Researcher: The target is a glutaredoxin-like protein from Plasmodiidae: MDFIKVEDQRKYIEGNKGYQLFYLNSSTSKEYGSHIDVLNMMLEDYSSVLKIYVINVVDDNNKYEFQFYAKSQLIKSFVNTNIGSITSFLRKYMQTLSYEQDTEEKNKEKEREKQIIERIQNLLKNNKIILFMKGTKTFPQCKFSNAVIFMLNSMKIKYETYNILEDQDIRAHLKIYSNWPTYPQLYINTELIGGHDIIKSMYDNNELALIIPDDCFEE

The starting binder is a nanobody: EVQLVESGGGLVQAGGSLRLSCAASGFDFIILIMYWYRQAPGKEREWVAAIANTGRTKYADSVKGRFTISRDNSKNTVYLQMNSLKPEDTAVYYCNVLFISRQQTLERYWGQGTQVTVSS

Co-folded model of the target and the binder:
Amino acid sequence: MDFIKVEDQRKYIEGNKGYQLFYLNSSTSKEYGSHIDVLNMMLEDYSSVLKIYVINVVDDNNKYEFQFYAKSQLIKSFVNTNIGSITSFLRKYMQTLSYEQDTEEKNKEKEREKQIIERIQNLLKNNKIILFMKGTKTFPQCKFSNAVIFMLNSMKIKYETYNILEDQDIRAHLKIYSNWPTYPQLYINTELIGGHDIIKSMYDNNELALIIPDDCFEE
Amino acid sequence: EVQLVESGGGLVQAGGSLRLSCAASGFDFIILIMYWYRQAPGKEREWVAAIANTGRTKYADSVKGRFTISRDNSKNTVYLQMNSLKPEDTAVYYCNVLFISRQQTLERYWGQGTQVTVSS
């Protein structure tokens, strides 16, 4: 993806014959890191047809925007919108285009995506409590994953972890599946509870234990 | 647009029973926990009971054995069955939900309340 100045944006739009997504935000915004992660994943999914640009804006209002262009025409703008809505829009838009030009390569990729989704569903169904995280229980590899492990261990509950750093298919597709762009992600009885901030809020208010199944407490 | 509507309040004699209802609408997201709170005149609002999406329930000590919280997922409604009512149970009863918003934030929403009056 390209990092550009706001005054240069028009130059990149003019004459472009493809698809472009512009992200406008401050690099100091709390969502910035998680949004960049999702944009990198989108680039992996659509790199042959989509160019992604990041515009750093001096922030005095906590506002961010996504702008989607097709062939130099603005198709849709998303202001302060959940990034999962942008990924869903792009998937639907690209899917519509492909119906008229269905190819063997596209059918092969659809089958691969179906298999990944089935793997996600099985992981959720077979594990009453599962945390998708960066690293392992013993060696968490980010501060947010580490913090969630600490909270869950203090509750003396049985839970499973999945190290998404060792599985890029799950790492990329679980964000789309759940409409949640960051890790860690905690699931209970196949339902997404949330990431670090939601888990911490419920933990601090003594509410997290209420949503734990009775048979998941250690003896 | 989120709405919580409490009903079932009223006047009852001590030792009697009431069943409160709270119907939730406009929630496109997971409601994690549904609560009942109450507020007597001149007192702080106090927690009464909770029911989680897992079916796990918790009760304040003052109501254990007398009150039962339950949930009908098909109607997105929480109930409070109140038995063996005492004058001390007189209060406005509020429904509250804990849910995850479209903006991926943990939020609480309060109903308007329903009056319960227990006469001796």

Where do they meet?

Modeller: Near the target's C-terminus. The nanobody's CDR1 and CDR2 loops cover a hydrophobic patch around target Leu210 and Ile211, while CDR3 reaches Trp180 and Ile198. Binder Arg56 and Arg108 form salt bridges with target Asp214 and Glu207, respectively. Numbering runs sequentially along each chain; every residue we discuss above 170 is the target's, and the rest are the binder's. All structures and binding outcomes here come from prediction, not measurement.

Researcher: What does I33V+A52G do in the first round?

Modeller: It ranks better and becomes the current lead. Both side chains shrink: Val33 keeps only Leu210, giving up Glu207 and Ile211, and Gly52 scarcely reaches the target. Meanwhile, binder Thr54 gains a hydrogen bond to the Ile212 backbone and contact with Pro213. Less bulk may let CDR2 settle differently, though neither change can be credited alone.

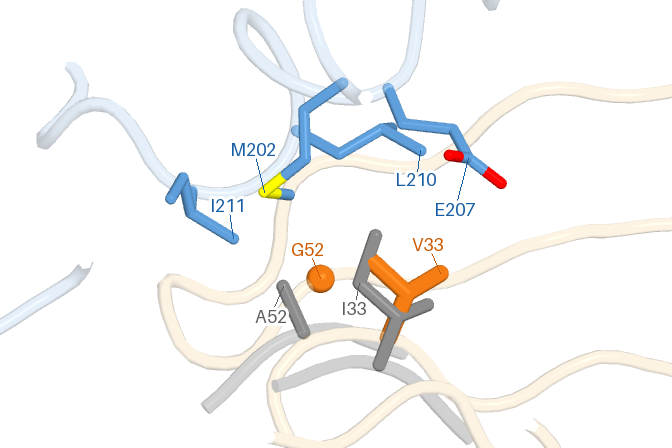
I33V+A52G, with old side chains in gray, new in orange, and target Met202, Glu207, Leu210 and Ile211 in blue. In every panel, a dashed line is a polar contact in that particular model; only those that persist from model to model count as bonds in the text.

Researcher: And T54S+Q104M?

Modeller: The ranking is about level, so the current lead stays. Ser54 preserves threonine's backbone hydrogen bonds but loses Pro213. Met104 stays against Trp180, trading glutamine's hydrogen bond to the Asn179 backbone for contact with Leu192. The gains and losses may cancel.

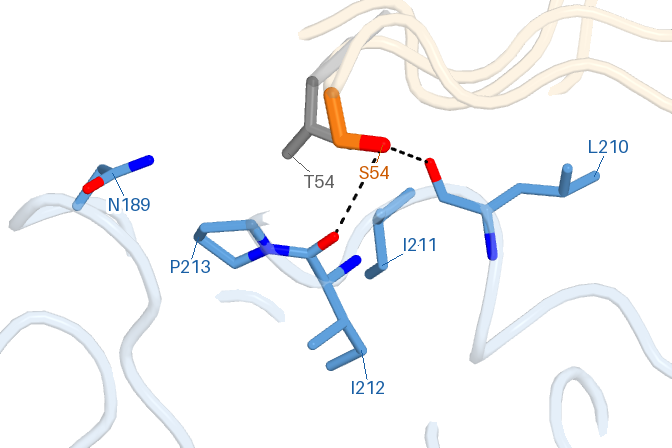
T54S beside target Leu210, Ile211, Ile212 and Pro213.

Researcher: What about T54S+R56K?

Modeller: Predicted affinity decreases. Lys56 retains the Asp214 salt bridge but loses arginine's hydrogen bond to the Ala209 backbone, and Ser54 no longer bonds to Ile212. Lysine offers fewer hydrogen-bonding directions than arginine, which could matter here, although the serine may contribute too.

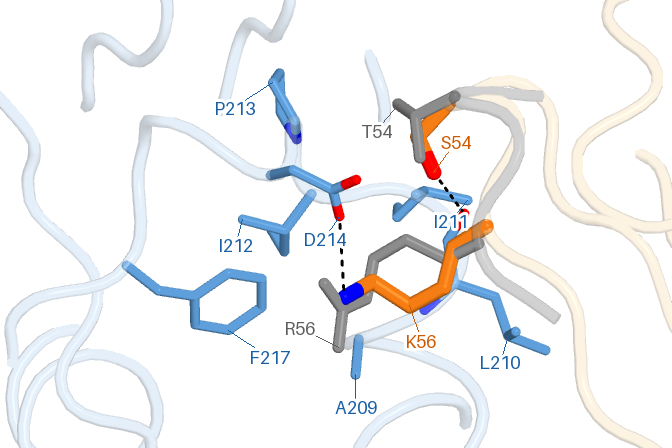
T54S+R56K with target Ala209, Leu210, Ile212, Asp214 and Phe217.

Researcher: How does R56H fare by itself?

Modeller: It scores below the current lead. Histidine makes a hydrogen bond to Asp214, but the salt bridge, the Ala209 bond and the packing against Leu210 and Phe217 all disappear. Being shorter and mostly neutral, it probably cannot replace arginine's combination of reach and charge.

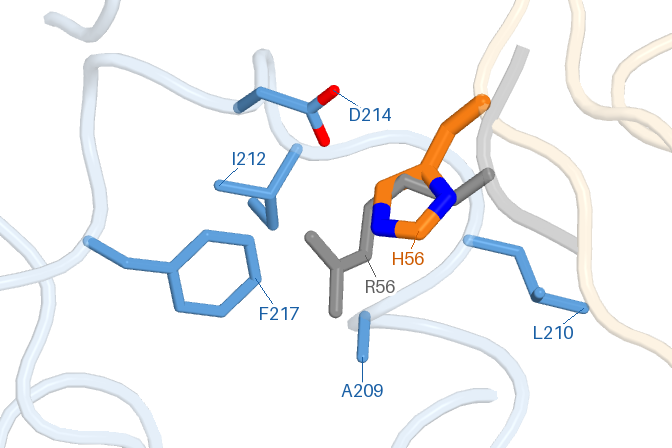
R56H among target Ala209, Leu210, Asp214 and Phe217.

Researcher: What happens with I100R in CDR3?

Modeller: Predicted binding is essentially unchanged, and the change is not kept. Isoleucine rests against Ile198, whereas arginine lies against Leu192 and hydrogen-bonds to its backbone. Elsewhere, Thr54 loses its Ile212 bond and Leu106 loses Met202, perhaps offsetting the gain.

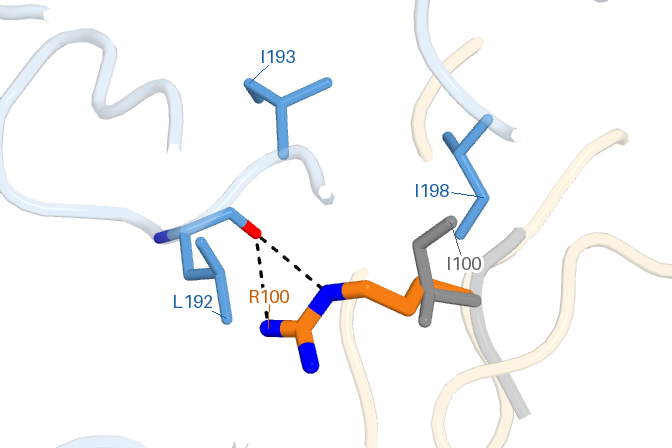
I100R near target Leu192, Ile193 and Ile198.

Researcher: And V33N+R56Y?

Modeller: That pair ranks far worse. No reliable bound arrangement emerges, so there are no new contacts to interpret. Plausibly, a polar asparagine suits Leu210 poorly and tyrosine cannot supply the charge that pairs with Asp214, but their effects cannot be separated.

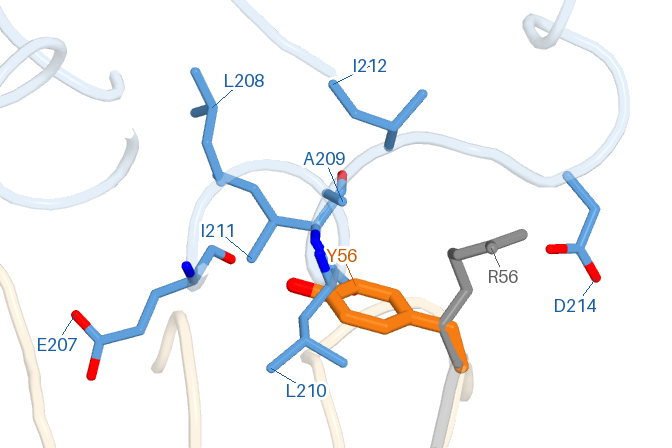
R56Y, with the variant laid onto the earlier design's pose, near target Ala209, Leu210 and Asp214.

Researcher: What does N53W give?

Modeller: It ranks about the same, leaving the current lead in place. Asparagine touches only Ile211; tryptophan also reaches Ile188, Glu191 and Ile193 and bonds to the Ile211 backbone. However, neighbouring Thr54 loses its packing against Ile211 and Ile212, so the large ring may gain its contacts at a neighbour's expense.

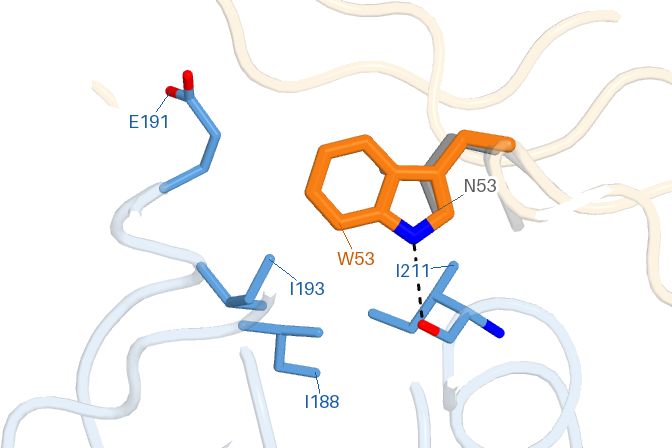
N53W with target Ile188, Glu191, Ile193 and Ile211.

Researcher: How about Q104R?

Modeller: The calculation favors it, and it joins the current lead. Arginine stays against Trp180, while the hydrogen bond moves from the backbone of Asn179 to that of Ser178. A positive guanidinium group can interact well with an aromatic ring, which may explain an advantage that the similar contacts do not.

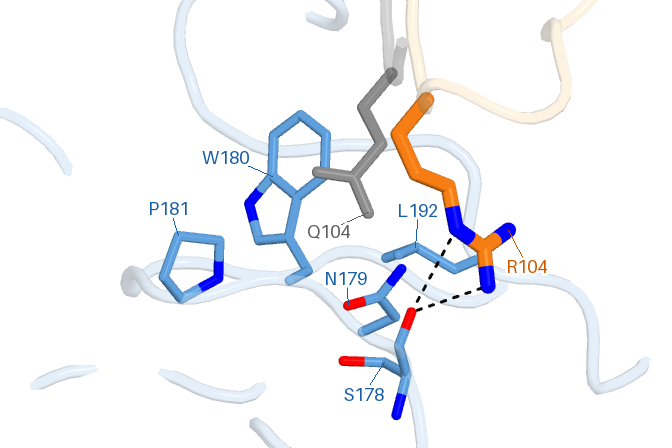
Q104R beside target Ser178, Asn179, Trp180 and Pro181.

Researcher: Then R56V+R104S?

Modeller: Predicted affinity decreases sharply. Val56 finds hydrophobic contacts with Leu210, Ile211 and Pro213 but loses Asp214 and Phe217. Ser104 leaves Ser178 and Trp180 and only grazes Ile198. Shortening both arginines seems to release anchors at both ends of the site.

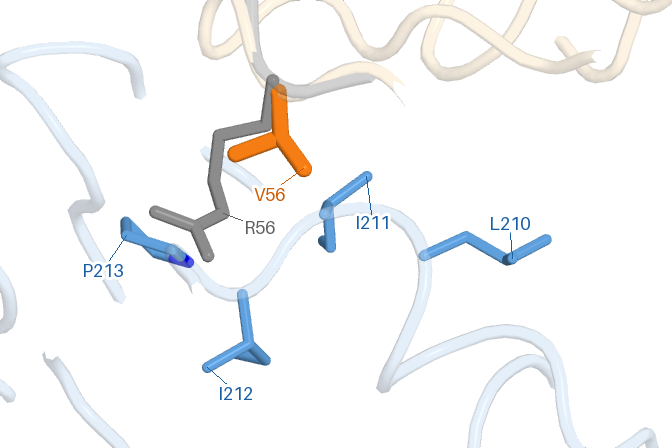
R56V, with the old binder laid onto the new pose, near target Leu210, Ile211 and Pro213.

Researcher: Where does T57G+L98H land?

Modeller: Below the current lead. Position 57 hardly meets the target with either residue. Leu98 lies against Met202 and Glu207, while histidine offers just a hydrogen bond to Glu207, and Leu106 also loses Met202. Uncovering that methionine may be costly, or glycine may loosen CDR2.

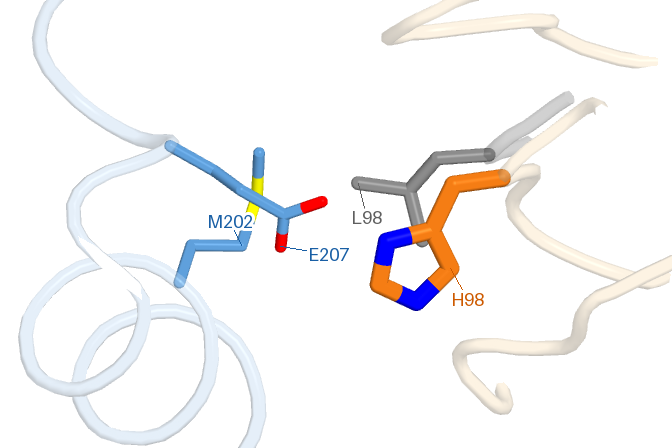
L98H next to target Met202 and Glu207.

Researcher: What about L106I?

Modeller: It is predicted to bind far worse. Isoleucine touches Ile198 and Met202 just as leucine does, but Leu98 loses Glu207 and Ile100 loses Ile198. Branching closer to the backbone might disturb the shape of CDR3, although the contacts do not fully explain so large a drop.

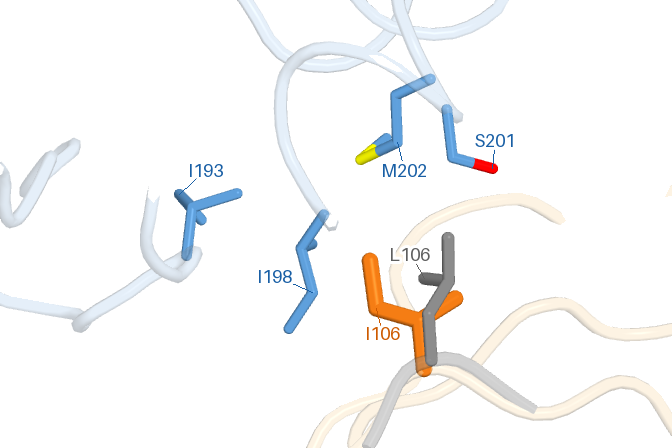
L106I among target Ile193, Ile198, Ser201 and Met202.

Researcher: And V33I+I100R?

Modeller: Predicted affinity increases, and both changes are carried forward. The restored Ile33 regains Glu207. Arg100 keeps the Ile198 contact, adds Trp180 and hydrogen-bonds to the backbones of Leu192 and Ile193. Arg104 shifts its bond to Asn179 and gains Pro181. Since I100R alone is neutral in the earlier round, the benefit could come from Ile33, from Arg104 now being present, or from the combination.

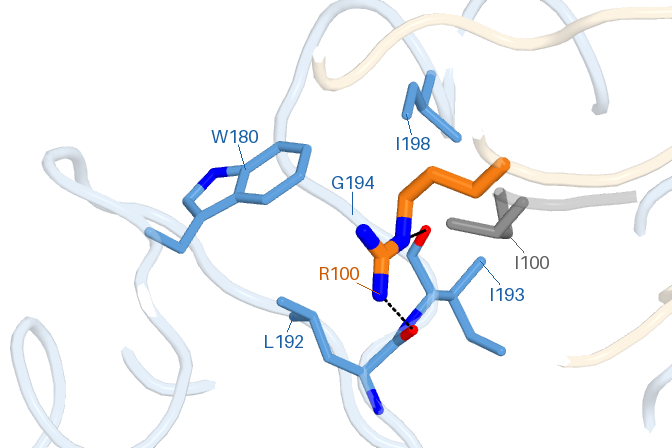
I100R with target Trp180, Leu192, Ile193 and Ile198.

Researcher: How does R56M+L98Y compare?

Modeller: It is strongly disfavored, and the binder cannot be placed with confidence. Methionine lacks the charge for Arg56's salt bridge to Asp214, and tyrosine adds bulk where Leu98 only brushes Met202 and Glu207. Either could be responsible.

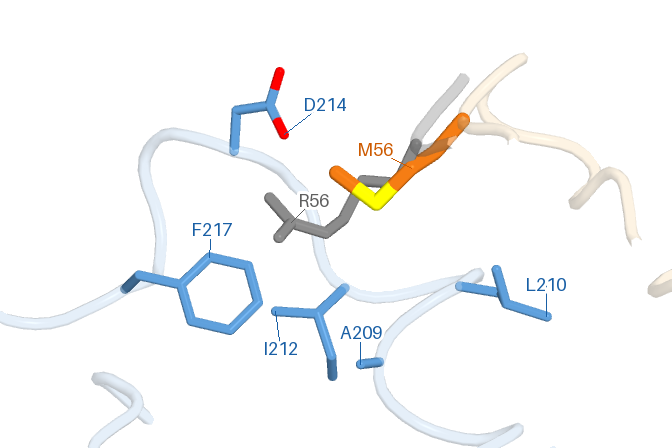
R56M near target Ala209, Leu210, Asp214 and Phe217.

Researcher: What does I30L do?

Modeller: It makes little difference to the ranking and is not adopted. The side chain moves from Glu191 to Ile193, which binder Leu32 now touches too. This position appears to accept either isomer.

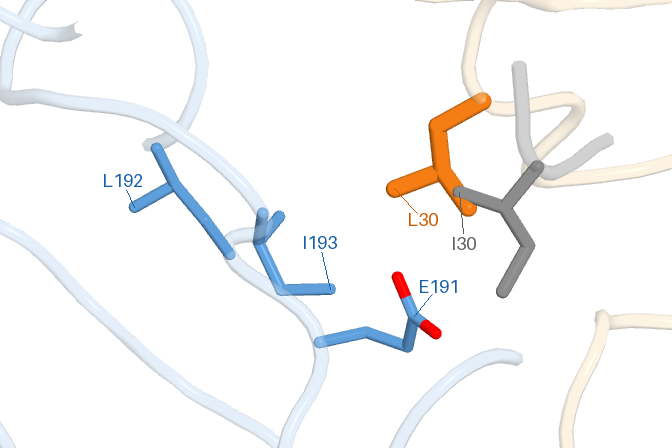
I30L beside target Glu191, Leu192 and Ile193.

Researcher: And R108P?

Modeller: That scores far below the current lead. The salt bridge to Glu207 vanishes, and proline makes no lasting contact in its place. Proline also restricts the backbone and removes its amide hydrogen, so distortion of CDR3 may compound the lost charge.

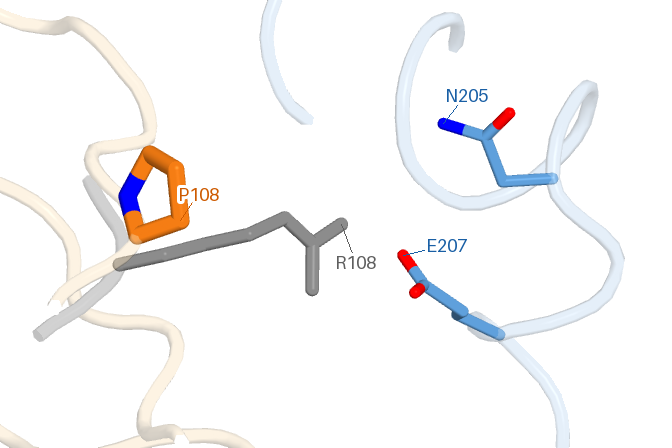
R108P with target Asn205 and Glu207.

Researcher: What about Y35P?

Modeller: It ranks worse. Tyrosine hydrogen-bonds to Glu207, whereas proline has no consistent partner on the target. The missing bond is a likely cause, though proline is also a poor fit for the strand that this position normally occupies.

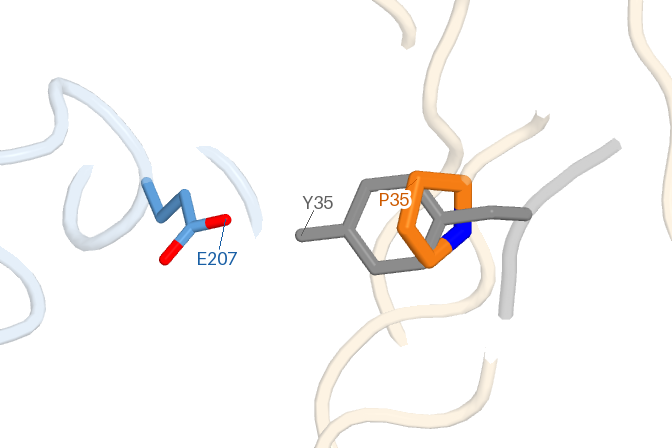
Y35P near target Glu207.

Researcher: How does N53M fare?

Modeller: It is predicted to bind better and becomes the current lead. Asn53 only skims Leu210 and Ile211, while methionine nestles among Ile188, Ile193 and Ile211. Its flexible, nonpolar chain may fit this cluster without displacing Thr54, as tryptophan appears to do, although the two changes are made on different leads.

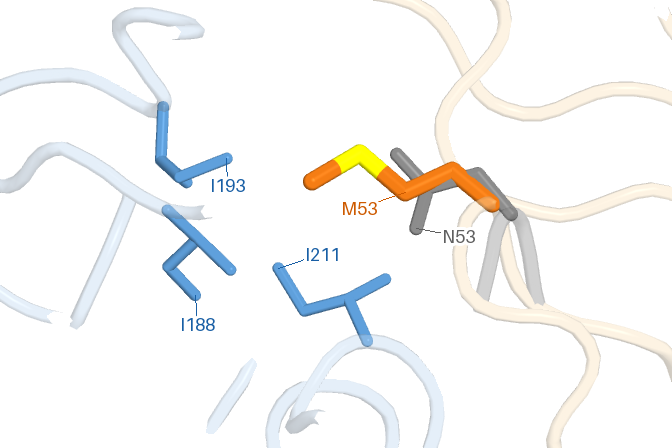
N53M among target Ile188, Ile193 and Ile211.

Researcher: Which design comes out best overall?

Modeller: The one carrying A52G+N53M+I100R+Q104R, with position 33 back at isoleucine: EVQLVESGGGLVQAGGSLRLSCAASGFDFIILIMYWYRQAPGKEREWVAAIGMTGRTKYADSVKGRFTISRDNSKNTVYLQMNSLKPEDTAVYYCNVLFRSRQRTLERYWGQGTQVTVSS

It ranks far better than the start, and its interface is predicted with confidence.

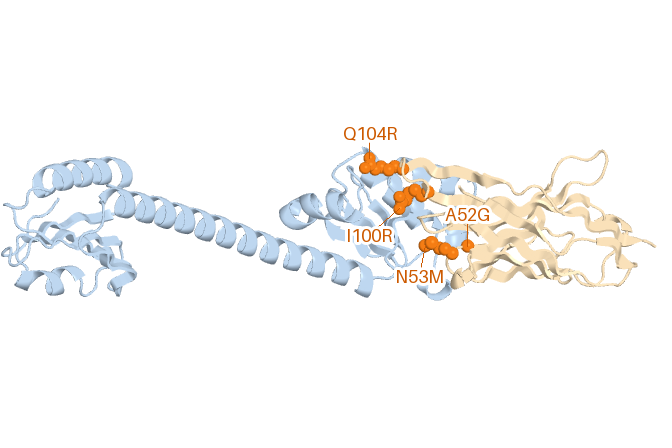
The whole final complex, with the target in pale blue, the binder in pale orange and side chains that differ from the start as orange spheres.

Researcher: So what does this target want from a binder?

Modeller: The predictions favor a hydrophobic centre bordered by arginines. Binder Ile33 and a flexible Met53 cover the surface around target Leu210, Ile211 and Ile193, while Leu32, Leu98 and Leu106 cover Met202, with Leu106 also reaching Ile198. Thr54 supplies a hydrogen bond to the target backbone, possibly helped by a small residue at 52.

Around that centre, Arg56 pairs with Asp214, and Arg108 and Tyr35 engage Glu207. Arg104 and Arg100 lie against Trp180 and bond to nearby backbone, with clearer evidence for Arg104.

The predictions argue against replacing Arg56, since every variant lacking it ranks lower, and against proline at 35 or 108 or isoleucine at 106. Histidine and tyrosine at 98 look unfavorable too, though they appear only in paired changes. Extra contacts alone are not enough: the calculation seems to favor side chains that add them while leaving their neighbours' packing intact.